The target is an HTH lysR-type domain-containing protein from Actinomycetes.

Target sequence: MDVTLLSAFVRVSEIGSISEAAPVLGYSQPGLSQRIQSLERRLGCRLFERGPQGVQLTDTGAAVLPYARILLTVADELAATARRPVG

Starting nanobody, numbered sequentially along the chain: QVQLVESGGGLVQAGGSLRLSCAASGLTSDTLYVGWFRQAPGKEREFVAAIFRVGITTYADSVKGRFTISRDNSKNTQYLQMNSLKPEDTAVYYCAAFQRDRSRPGGATLYWGQGTQVTVSS

Here is the predicted structure of the unmutated complex.
């Protein structure tokens, strides 16, 4: 599980639009769409569906989103700890 | 049957505070987490905060440092303390509970409340 895929998932969920999220994340729209699809294949589920204003979380997407956020937080803390170890 | 009822919403001025409550019935020891999502006018529903059975919490970046989720297991109630409110926090807030379904192996269900309106005026 690549943490960059989880980050893309979280940001798309916050913005509600792949086309709007792509430039914010520094991806092309097809590149961001491919990242979301790759995560969905790895998890074996759909995380987003078409919504009235763009994309919205499926029930499964909403259910797993808090787990994705925890994983990202721990990954950030791991990296920060490695840069400033205590003795 | 799991039922979630939100309360504590209302109108508040920017910089103010509100405390949302979510009273739950039908929850079991198999609840994996409880949390909050919100939906602002013209936007899709977005995650706000969650607290897991083991006590780990997570927050959307837009609310970190301002909102605090907690729970009282003796009352089957979770709370969202919202401080330093901004007009951008205006939304319908939904309580959610993610519960393991004992009748289906590996199954779990995400339950939703009806929502409570929070309006932050400038």
């Amino acid at each position: 599980m690549d943490v960059t895929l989880l980050s893309a998932f979280v940001r798309v969920s916050e913005i509600g639009s792949i086309s709007e999220a792509a430039p914010v994340l520094g991806y092309s729209q097809p590149g961001l769409s491919q990242r979301i699809q790759s995560l969905e294949r790895r998890l074996g589920c759909r995380l987003f569906e078409r919504g009235p204003q763009g994309v919205q979380l499926t029930d499964t997407g909403a259910a797993v989103l808090p787990y994705a956020r925890i994983l990202l937080t721990v990954a950030d803390e791991l990296a920060a700890t490695a840069r400033r170890p205590v003795g | 049957q799991v039922q979630l009822v939100e309360s504590g919403g209302g109108l508040v001025q920017a910089g103010g505070s509100l405390r949302l409550s979510c009273a739950a019935s039908g929850l079991t020891s198999d609840t994996l987490y409880v949390g909050w999502f919100r939906q602002a006018p013209g936007k899709e529903r977005e995650f706000v905060a969650a607290i897991f059975r083991v006590g780990i919490t997570t927050y959307a970046d837009s609310v970190k440092g301002r909102f605090t989720i907690s729970r009282d297991n003796s009352k089957n109630t979770q709370y969202l303390q919202m401080n330093s409110l901004k007009p951008e926090d205006t939304a319908v807030y939904y309580c959610a509970a993610f519960q393991r379904d004992r009748s289906r192996p590996g199954g779990a269900t995400l339950y939703w409340g009806q929502g409570t309106q929070v309006t932050v005026s400038s």

All structures here are models, so every effect on binding is a prediction, not a measurement.

## Mutant 1: V34T

We begin with V34T in CDR1, which is predicted to be harmless. Neither valine nor the similarly shaped threonine makes steady contact with the target. The starting design remains our reference, the best design so far.

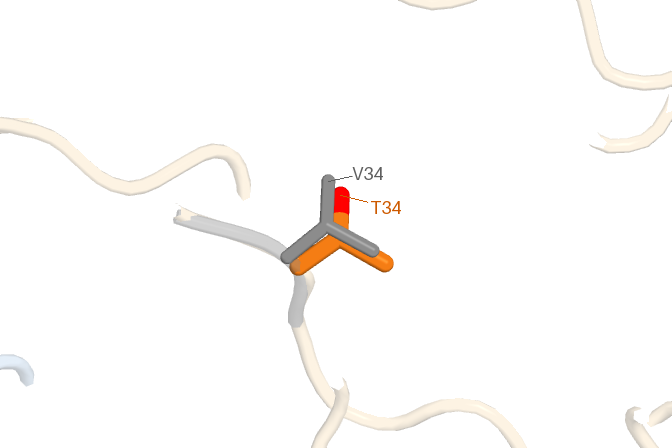
V34T, with no target residue close enough to draw; close-ups show old side chains in gray, new ones in orange and target residues in blue. Dashes in these pictures mark polar contacts in a single prediction; the text counts only contacts that most of the models share.

## Mutant 2: Y33F

Y33F, next door, is predicted to leave stability about the same. The tyrosine hydrogen-bonds to the backbone of target A62 and A63 and rests against A63, P66 and Y67. Phenylalanine gives up the bonds but keeps the packing, while binder L110 picks up target D59. The ring seems to matter more than its hydroxyl. We keep the reference.

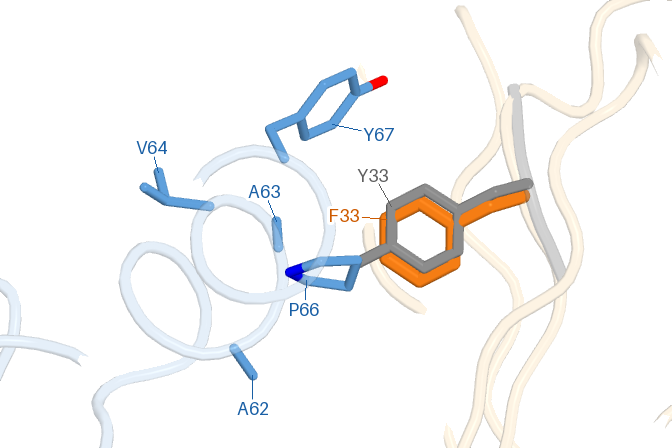
Y33F beside target A62, A63, V64, P66 and Y67.

## Mutant 3: F52L

In CDR2, F52L is predicted to be harmless. Phenylalanine covers target P66, Y67 and I70, whereas leucine reaches only Y67 and I70. A smaller hydrophobic side chain apparently suffices, but the reference stands.

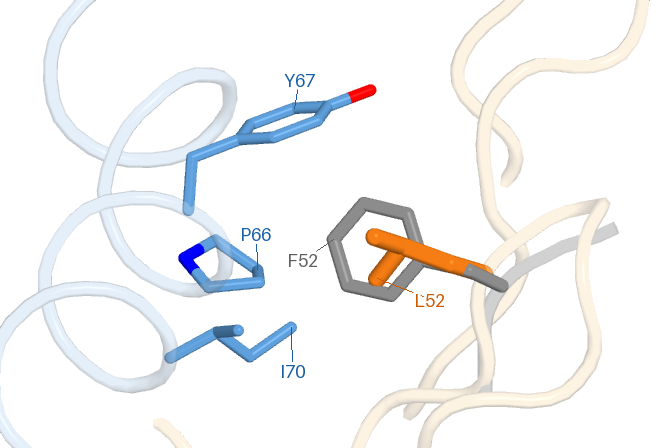
F52L with target P66, Y67 and I70.

## Mutant 4: V54S

V54S, also in CDR2, is predicted to stabilize the complex. Neither residue touches the target steadily, so contacts do not explain the gain. Serine might suit the loop's shape or solvent exposure better. This mutant becomes the reference.

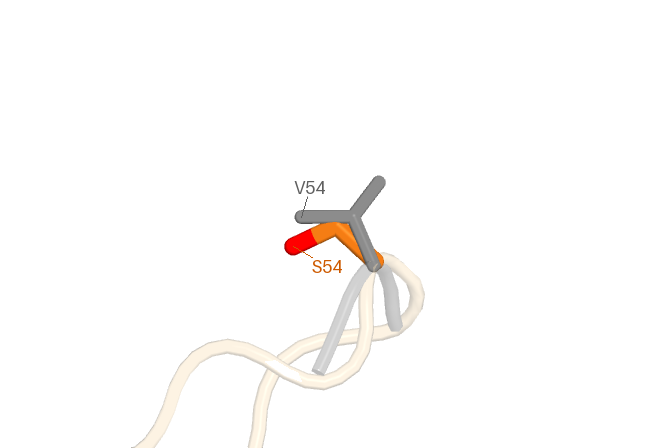
V54S, with no target residue near enough to be drawn.

## Mutant 5: F52Y, Y59F, L110P

Together, F52Y, Y59F and L110P are predicted to destabilize the complex severely. In the reference, F52 lies on target P66, Y67 and I70, the backbone of Y59 hydrogen-bonds to target R69, and L110 in CDR3 meets target A62 and A63. The mutant cannot be placed reliably. Proline might distort CDR3, but we cannot separate the mutations, and none is kept.

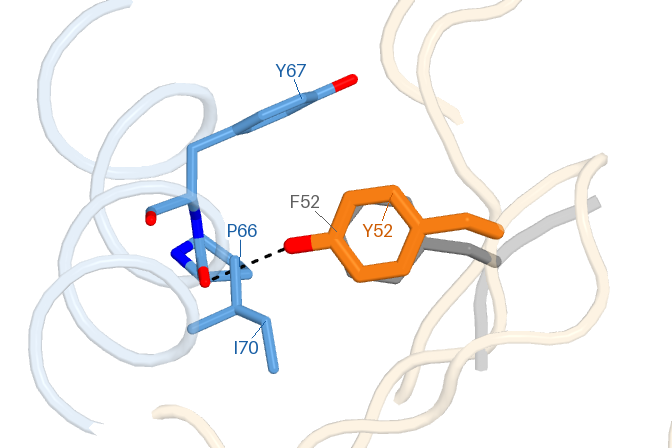
F52Y near target P66, Y67 and I70.

## Mutant 6: T58R

On its own, T58R in CDR2 is predicted to be very harmful. Threonine sits against target P66 and I70, and with arginine the model finds no convincing binding position. A long, positive side chain probably crowds this patch and may repel nearby target R69. Threonine stays.

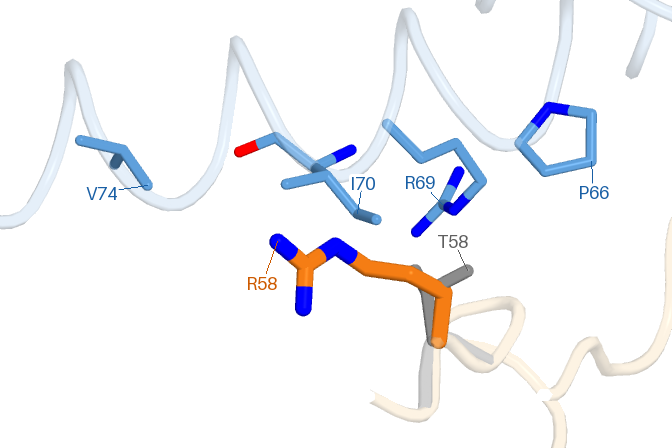
T58R laid onto the earlier design's pose, with target P66, R69, I70 and V74.

## Mutant 7: F52I

F52I is predicted to be helpful. Isoleucine keeps target Y67 and I70 and lets go of P66. Elsewhere, the backbone of binder L32 gains a hydrogen bond to target Y67 and binder L110 reaches target D59, while binder Y33 loses its bond to the A63 backbone. Leucine touched the same residues without a gain, so isoleucine's branching may let the neighboring loops settle differently. We adopt this as the reference.

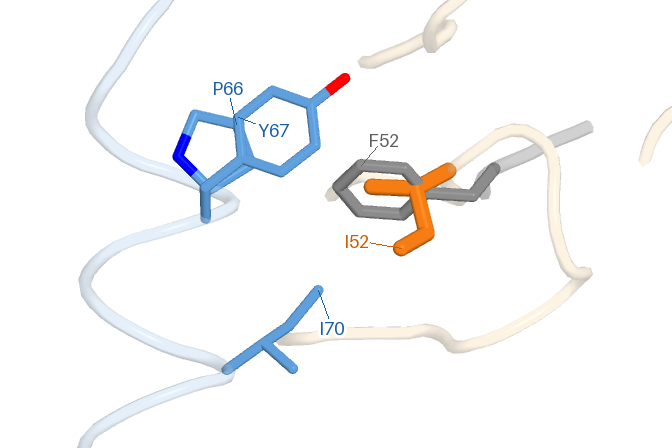
F52I against target P66, Y67 and I70.

## Mutant 8: I52T, I56L, Y59G

Combining I52T, I56L and Y59G in CDR2 is predicted to be very harmful. Before, I52 and I56 both lean on target I70, I52 also meets Y67, and Y59 bonds through its backbone to target R69. Afterward, there is no trustworthy model of the complex. Added polarity at 52 or flexibility at 59 could contribute, though neither is isolated. The reference holds.

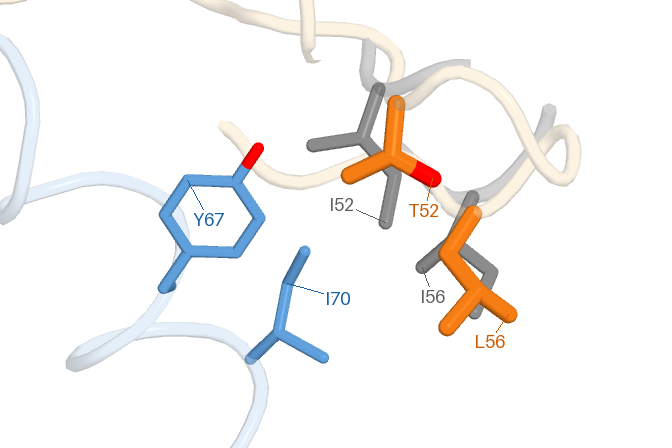
I52T and I56L with target Y67 and I70.

## Mutant 9: T58G

With T58G, the complex is predicted to be destabilized. Threonine in this reference contacts target P66, R69 and I70, while glycine only grazes I70. The backbone bond from binder Y59 to target R69 disappears, as does the contact of binder F98 with target Y67. Binder D61 moves away from the like charge of target E14, evidently too little compensation. Position 58 seems to need a side chain to fill the space, and we retain threonine.

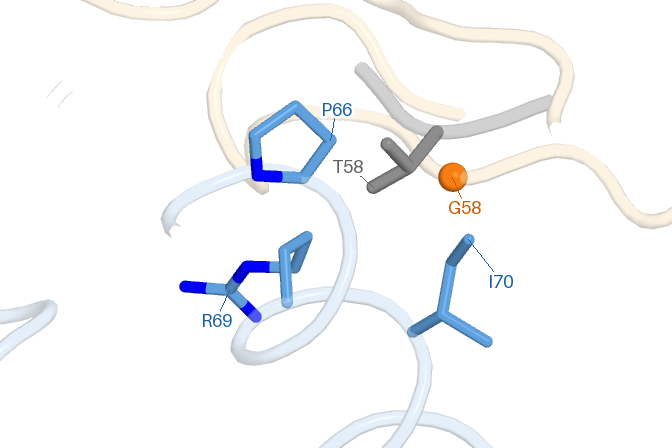
T58G alongside target P66, R69 and I70.

## Mutant 10: L32K, Y33L, L110I

The set L32K, Y33L and L110I is predicted to destabilize the complex strongly. K32 still hydrogen-bonds to target Y67, but L33 loses the tyrosine's packing on A63, P66 and Y67 and its bond to the A62 backbone. I110 keeps target D59 and A63 but drops A62. In the framework, W112 loses target D59 and A62, and E44 loses target Q56. Removing the ring at 33 is a plausible cause, though not the only change. We discard the set.

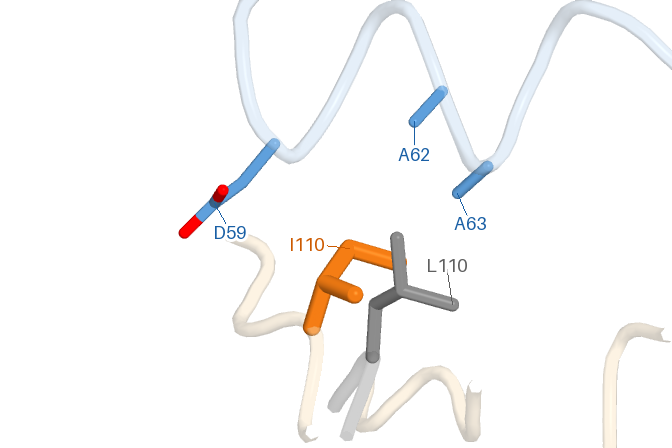
L110I with target D59, A62 and A63.

## Mutant 11: Y33R

Y33R alone is predicted to be very harmful. The tyrosine's packing on target A63, P66 and Y67 and its bond to A62 give way to an uncertain placement of the whole nanobody. This largely nonpolar surface probably suits a flat ring far better than a flexible, charged chain. The reference is unchanged.

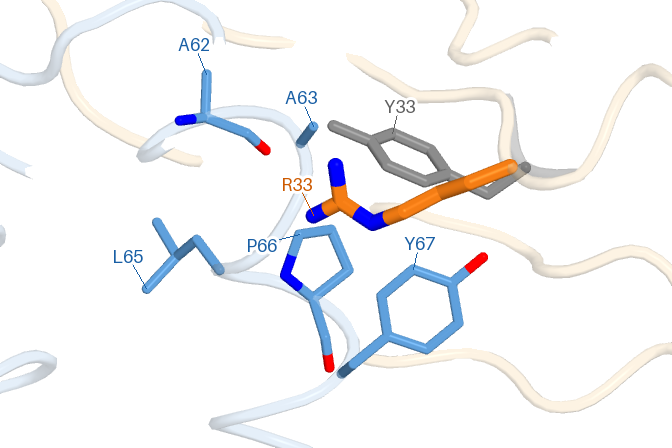
Y33R laid onto the earlier design's pose, with target A62, A63, L65, P66 and Y67.

## Mutant 12: Y33F, A50R, I52V

For Y33F, A50R and I52V together, the prediction is a large destabilization. In the reference, Y33 and the small A50 in CDR2 both touch target P66, with I52 on Y67 and I70. The mutant has no dependable binding position. Since Y33F was tolerated earlier, we might suspect arginine crowding P66, although the shorter valine could also matter. None is carried forward.

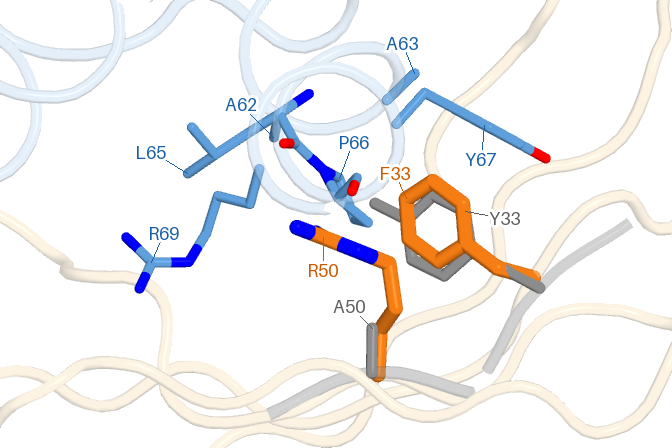
Y33F and A50R laid onto the earlier design's pose, with target A62, A63, L65, P66, Y67 and R69.

## Mutant 13: L32F, F98W, L110I

L32F, F98W and L110I are jointly predicted to be very harmful. Position 32 loses its backbone bond to target Y67. In CDR3, F98 contacts target A63 and Y67, but tryptophan keeps only A63, and I110 holds D59 and A62 while losing A63. The larger rings thus make less contact, and the weaker hold on Y67 may explain the result. We stay with the reference.

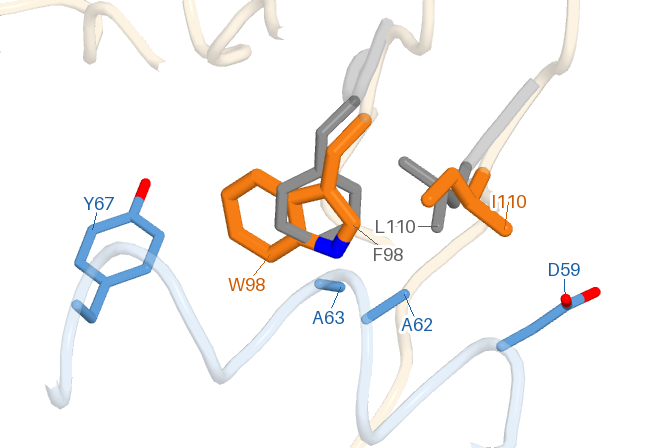
L110I and F98W near target D59, A62, A63 and Y67.

## Mutant 14: L32M, Y33W, I52F

Taken together, L32M, Y33W and I52F are predicted to stabilize the complex. W33 keeps the packing on target A63, P66 and Y67, and its hydrogen bond goes to the backbone of A63 instead of A62. F52 regains target P66. Against that, M32 trades the backbone bond to Y67 for a glancing touch, and binder L110 loses A63. Broader aromatic coverage of the helix may outweigh these losses, but no single mutation can take the credit. All three enter the reference.

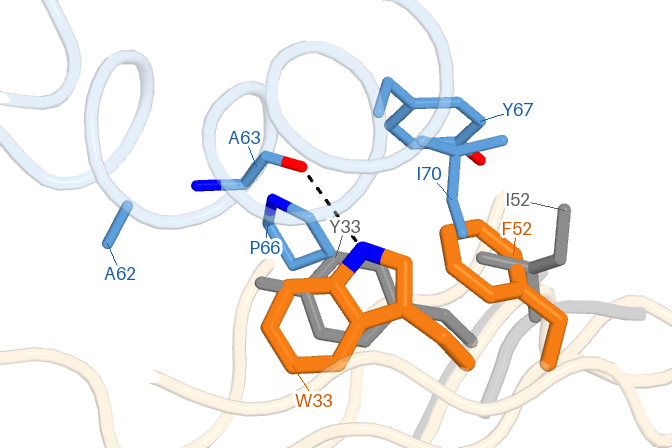
Y33W and I52F with target A62, A63, P66, Y67 and I70.

## Mutant 15: F98I

In CDR3, F98I is predicted to destabilize the complex severely. Phenylalanine spans target A63 and Y67, and with isoleucine the nanobody no longer docks convincingly. Hydrophobicity alone seems insufficient, and the ring's reach and flat shape probably matter. F98 stays.

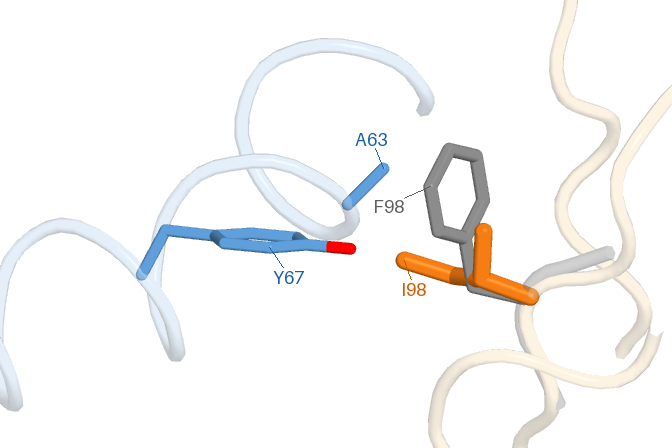
F98I laid onto the earlier design's pose, with target A63 and Y67.

## Mutant 16: M32L, F52Y, F98H

The combination M32L, F52Y and F98H is predicted to be very harmful. Position 32 still only brushes target Y67, and H98 still meets A63 and Y67. Y52 keeps its packing and adds hydrogen bonds to the backbone of target P66 and Y67. Binder G42 gains a backbone bond to target Q53 and binder L110 regains A63, while binder T58 loses P66. These contacts do not explain the drop, though burying more polar rings may be costly. We keep the reference.

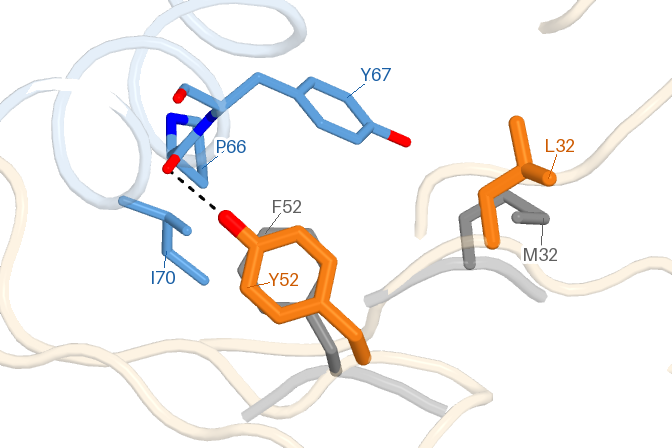
F52Y and M32L near target P66, Y67 and I70.

## Mutant 17: W33E

A large destabilization is predicted for W33E. Tryptophan covers target A63, P66 and Y67 and bonds to the A63 backbone, whereas the glutamate mutant has no reliable placement. Both charges have now fared badly here, suggesting a need for an uncharged ring. Tryptophan remains.

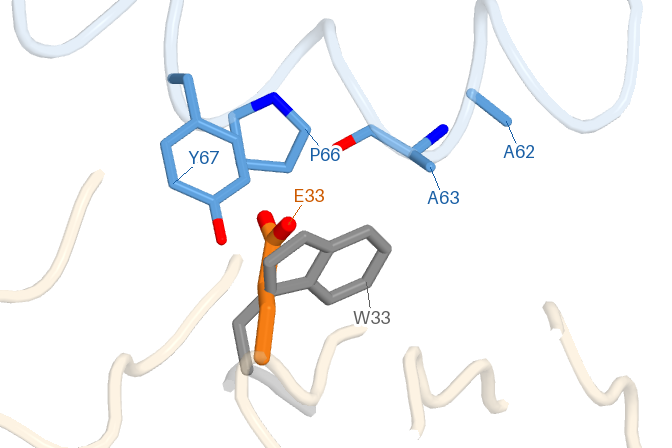
W33E laid onto the earlier design's pose, with target A62, A63, P66 and Y67.

## Mutant 18: F52L

Now alongside W33, F52L is predicted to be harmless. As before, leucine releases target P66 and holds Y67 and I70, so this position's contact with P66 appears dispensable. The reference keeps phenylalanine.

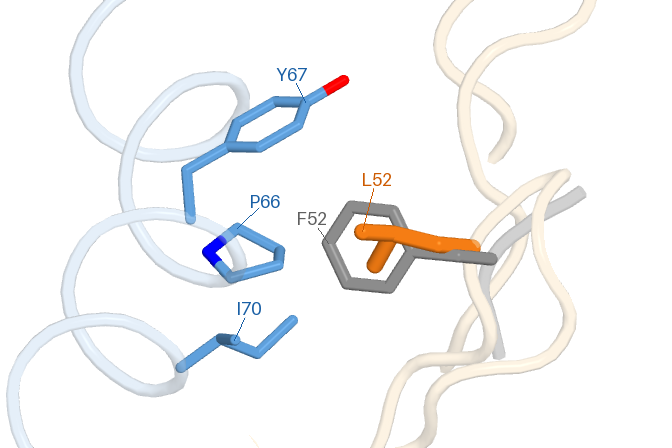
F52L beside target P66, Y67 and I70.

## Mutant 19: W33Y, T58P, Y59A

W33Y, T58P and Y59A together are predicted to leave stability about the same. Y33 preserves the ring's packing and bonds to the backbone of target A62 and A63. P58 touches target P66 and I70, as threonine does, while A59 loses the backbone bond to R69. Binder L110 shifts from target D59 to A63, and binder D61 moves away from target E14. Gains and losses may cancel, and the reference stands.

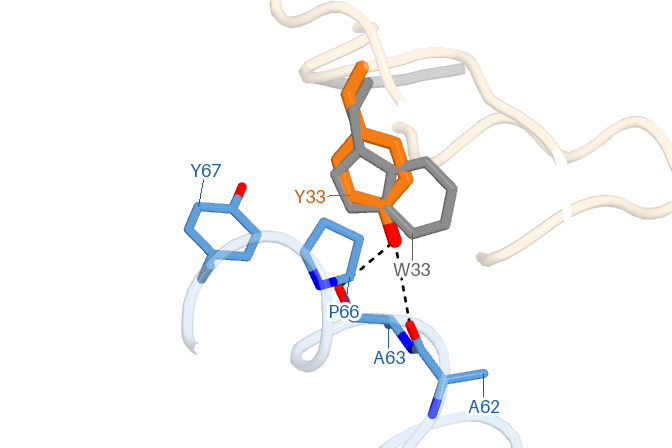
W33Y with target A62, A63, P66 and Y67.

## The design and the target

The best design overall is mutant 14, which carries L32M, Y33W and V54S, with position 52 back at phenylalanine. It is predicted to bind far better than the start, and its interface is modeled with confidence.

Final sequence: QVQLVESGGGLVQAGGSLRLSCAASGLTSDTMWVGWFRQAPGKEREFVAAIFRSGITTYADSVKGRFTISRDNSKNTQYLQMNSLKPEDTAVYYCAAFQRDRSRPGGATLYWGQGTQVTVSS

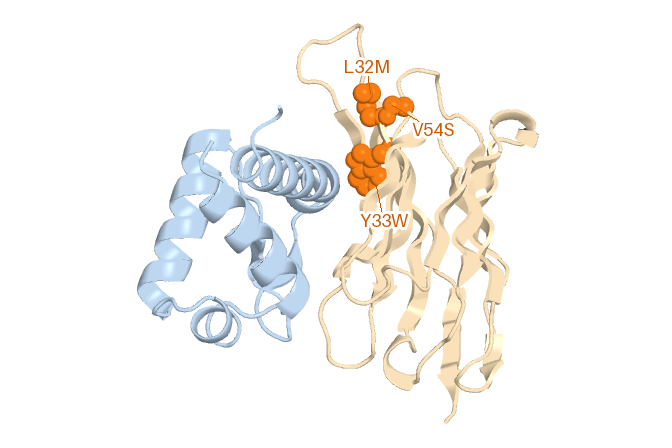
The final complex, with the target pale blue, the binder pale orange and side chains that differ from the start as orange spheres.

The predictions favor a binder that covers the target's largely nonpolar helical surface at A62, A63, P66, Y67 and I70. They favor an aromatic ring at binder position 33, phenylalanine at 98, and a hydrophobic residue such as phenylalanine, isoleucine or leucine at 52. Position 58 suits a compact side chain, either threonine or, in the one combination tried, proline. Serine is preferred to valine at 54, away from the interface.

Around this core, binder A50 and I56 meet target P66 and I70, and L110 and W112 meet D59 and A62. Framework F37 and F47 cover the helix around target L65, E44 bonds to the backbone of target Q53 and G54, and D61 forms a salt bridge with target R69. None of these supporting positions is tested alone.

The predictions argue against charge at 33, arginine or glycine at 58, and isoleucine at 98. Arginine at 50, polar residues at 52, and tryptophan or histidine at 98 are also suspect, although they appear only in combinations. Overall, the models favor well-fitted nonpolar packing on this helix, and extra hydrogen bonds do not guarantee a predicted gain.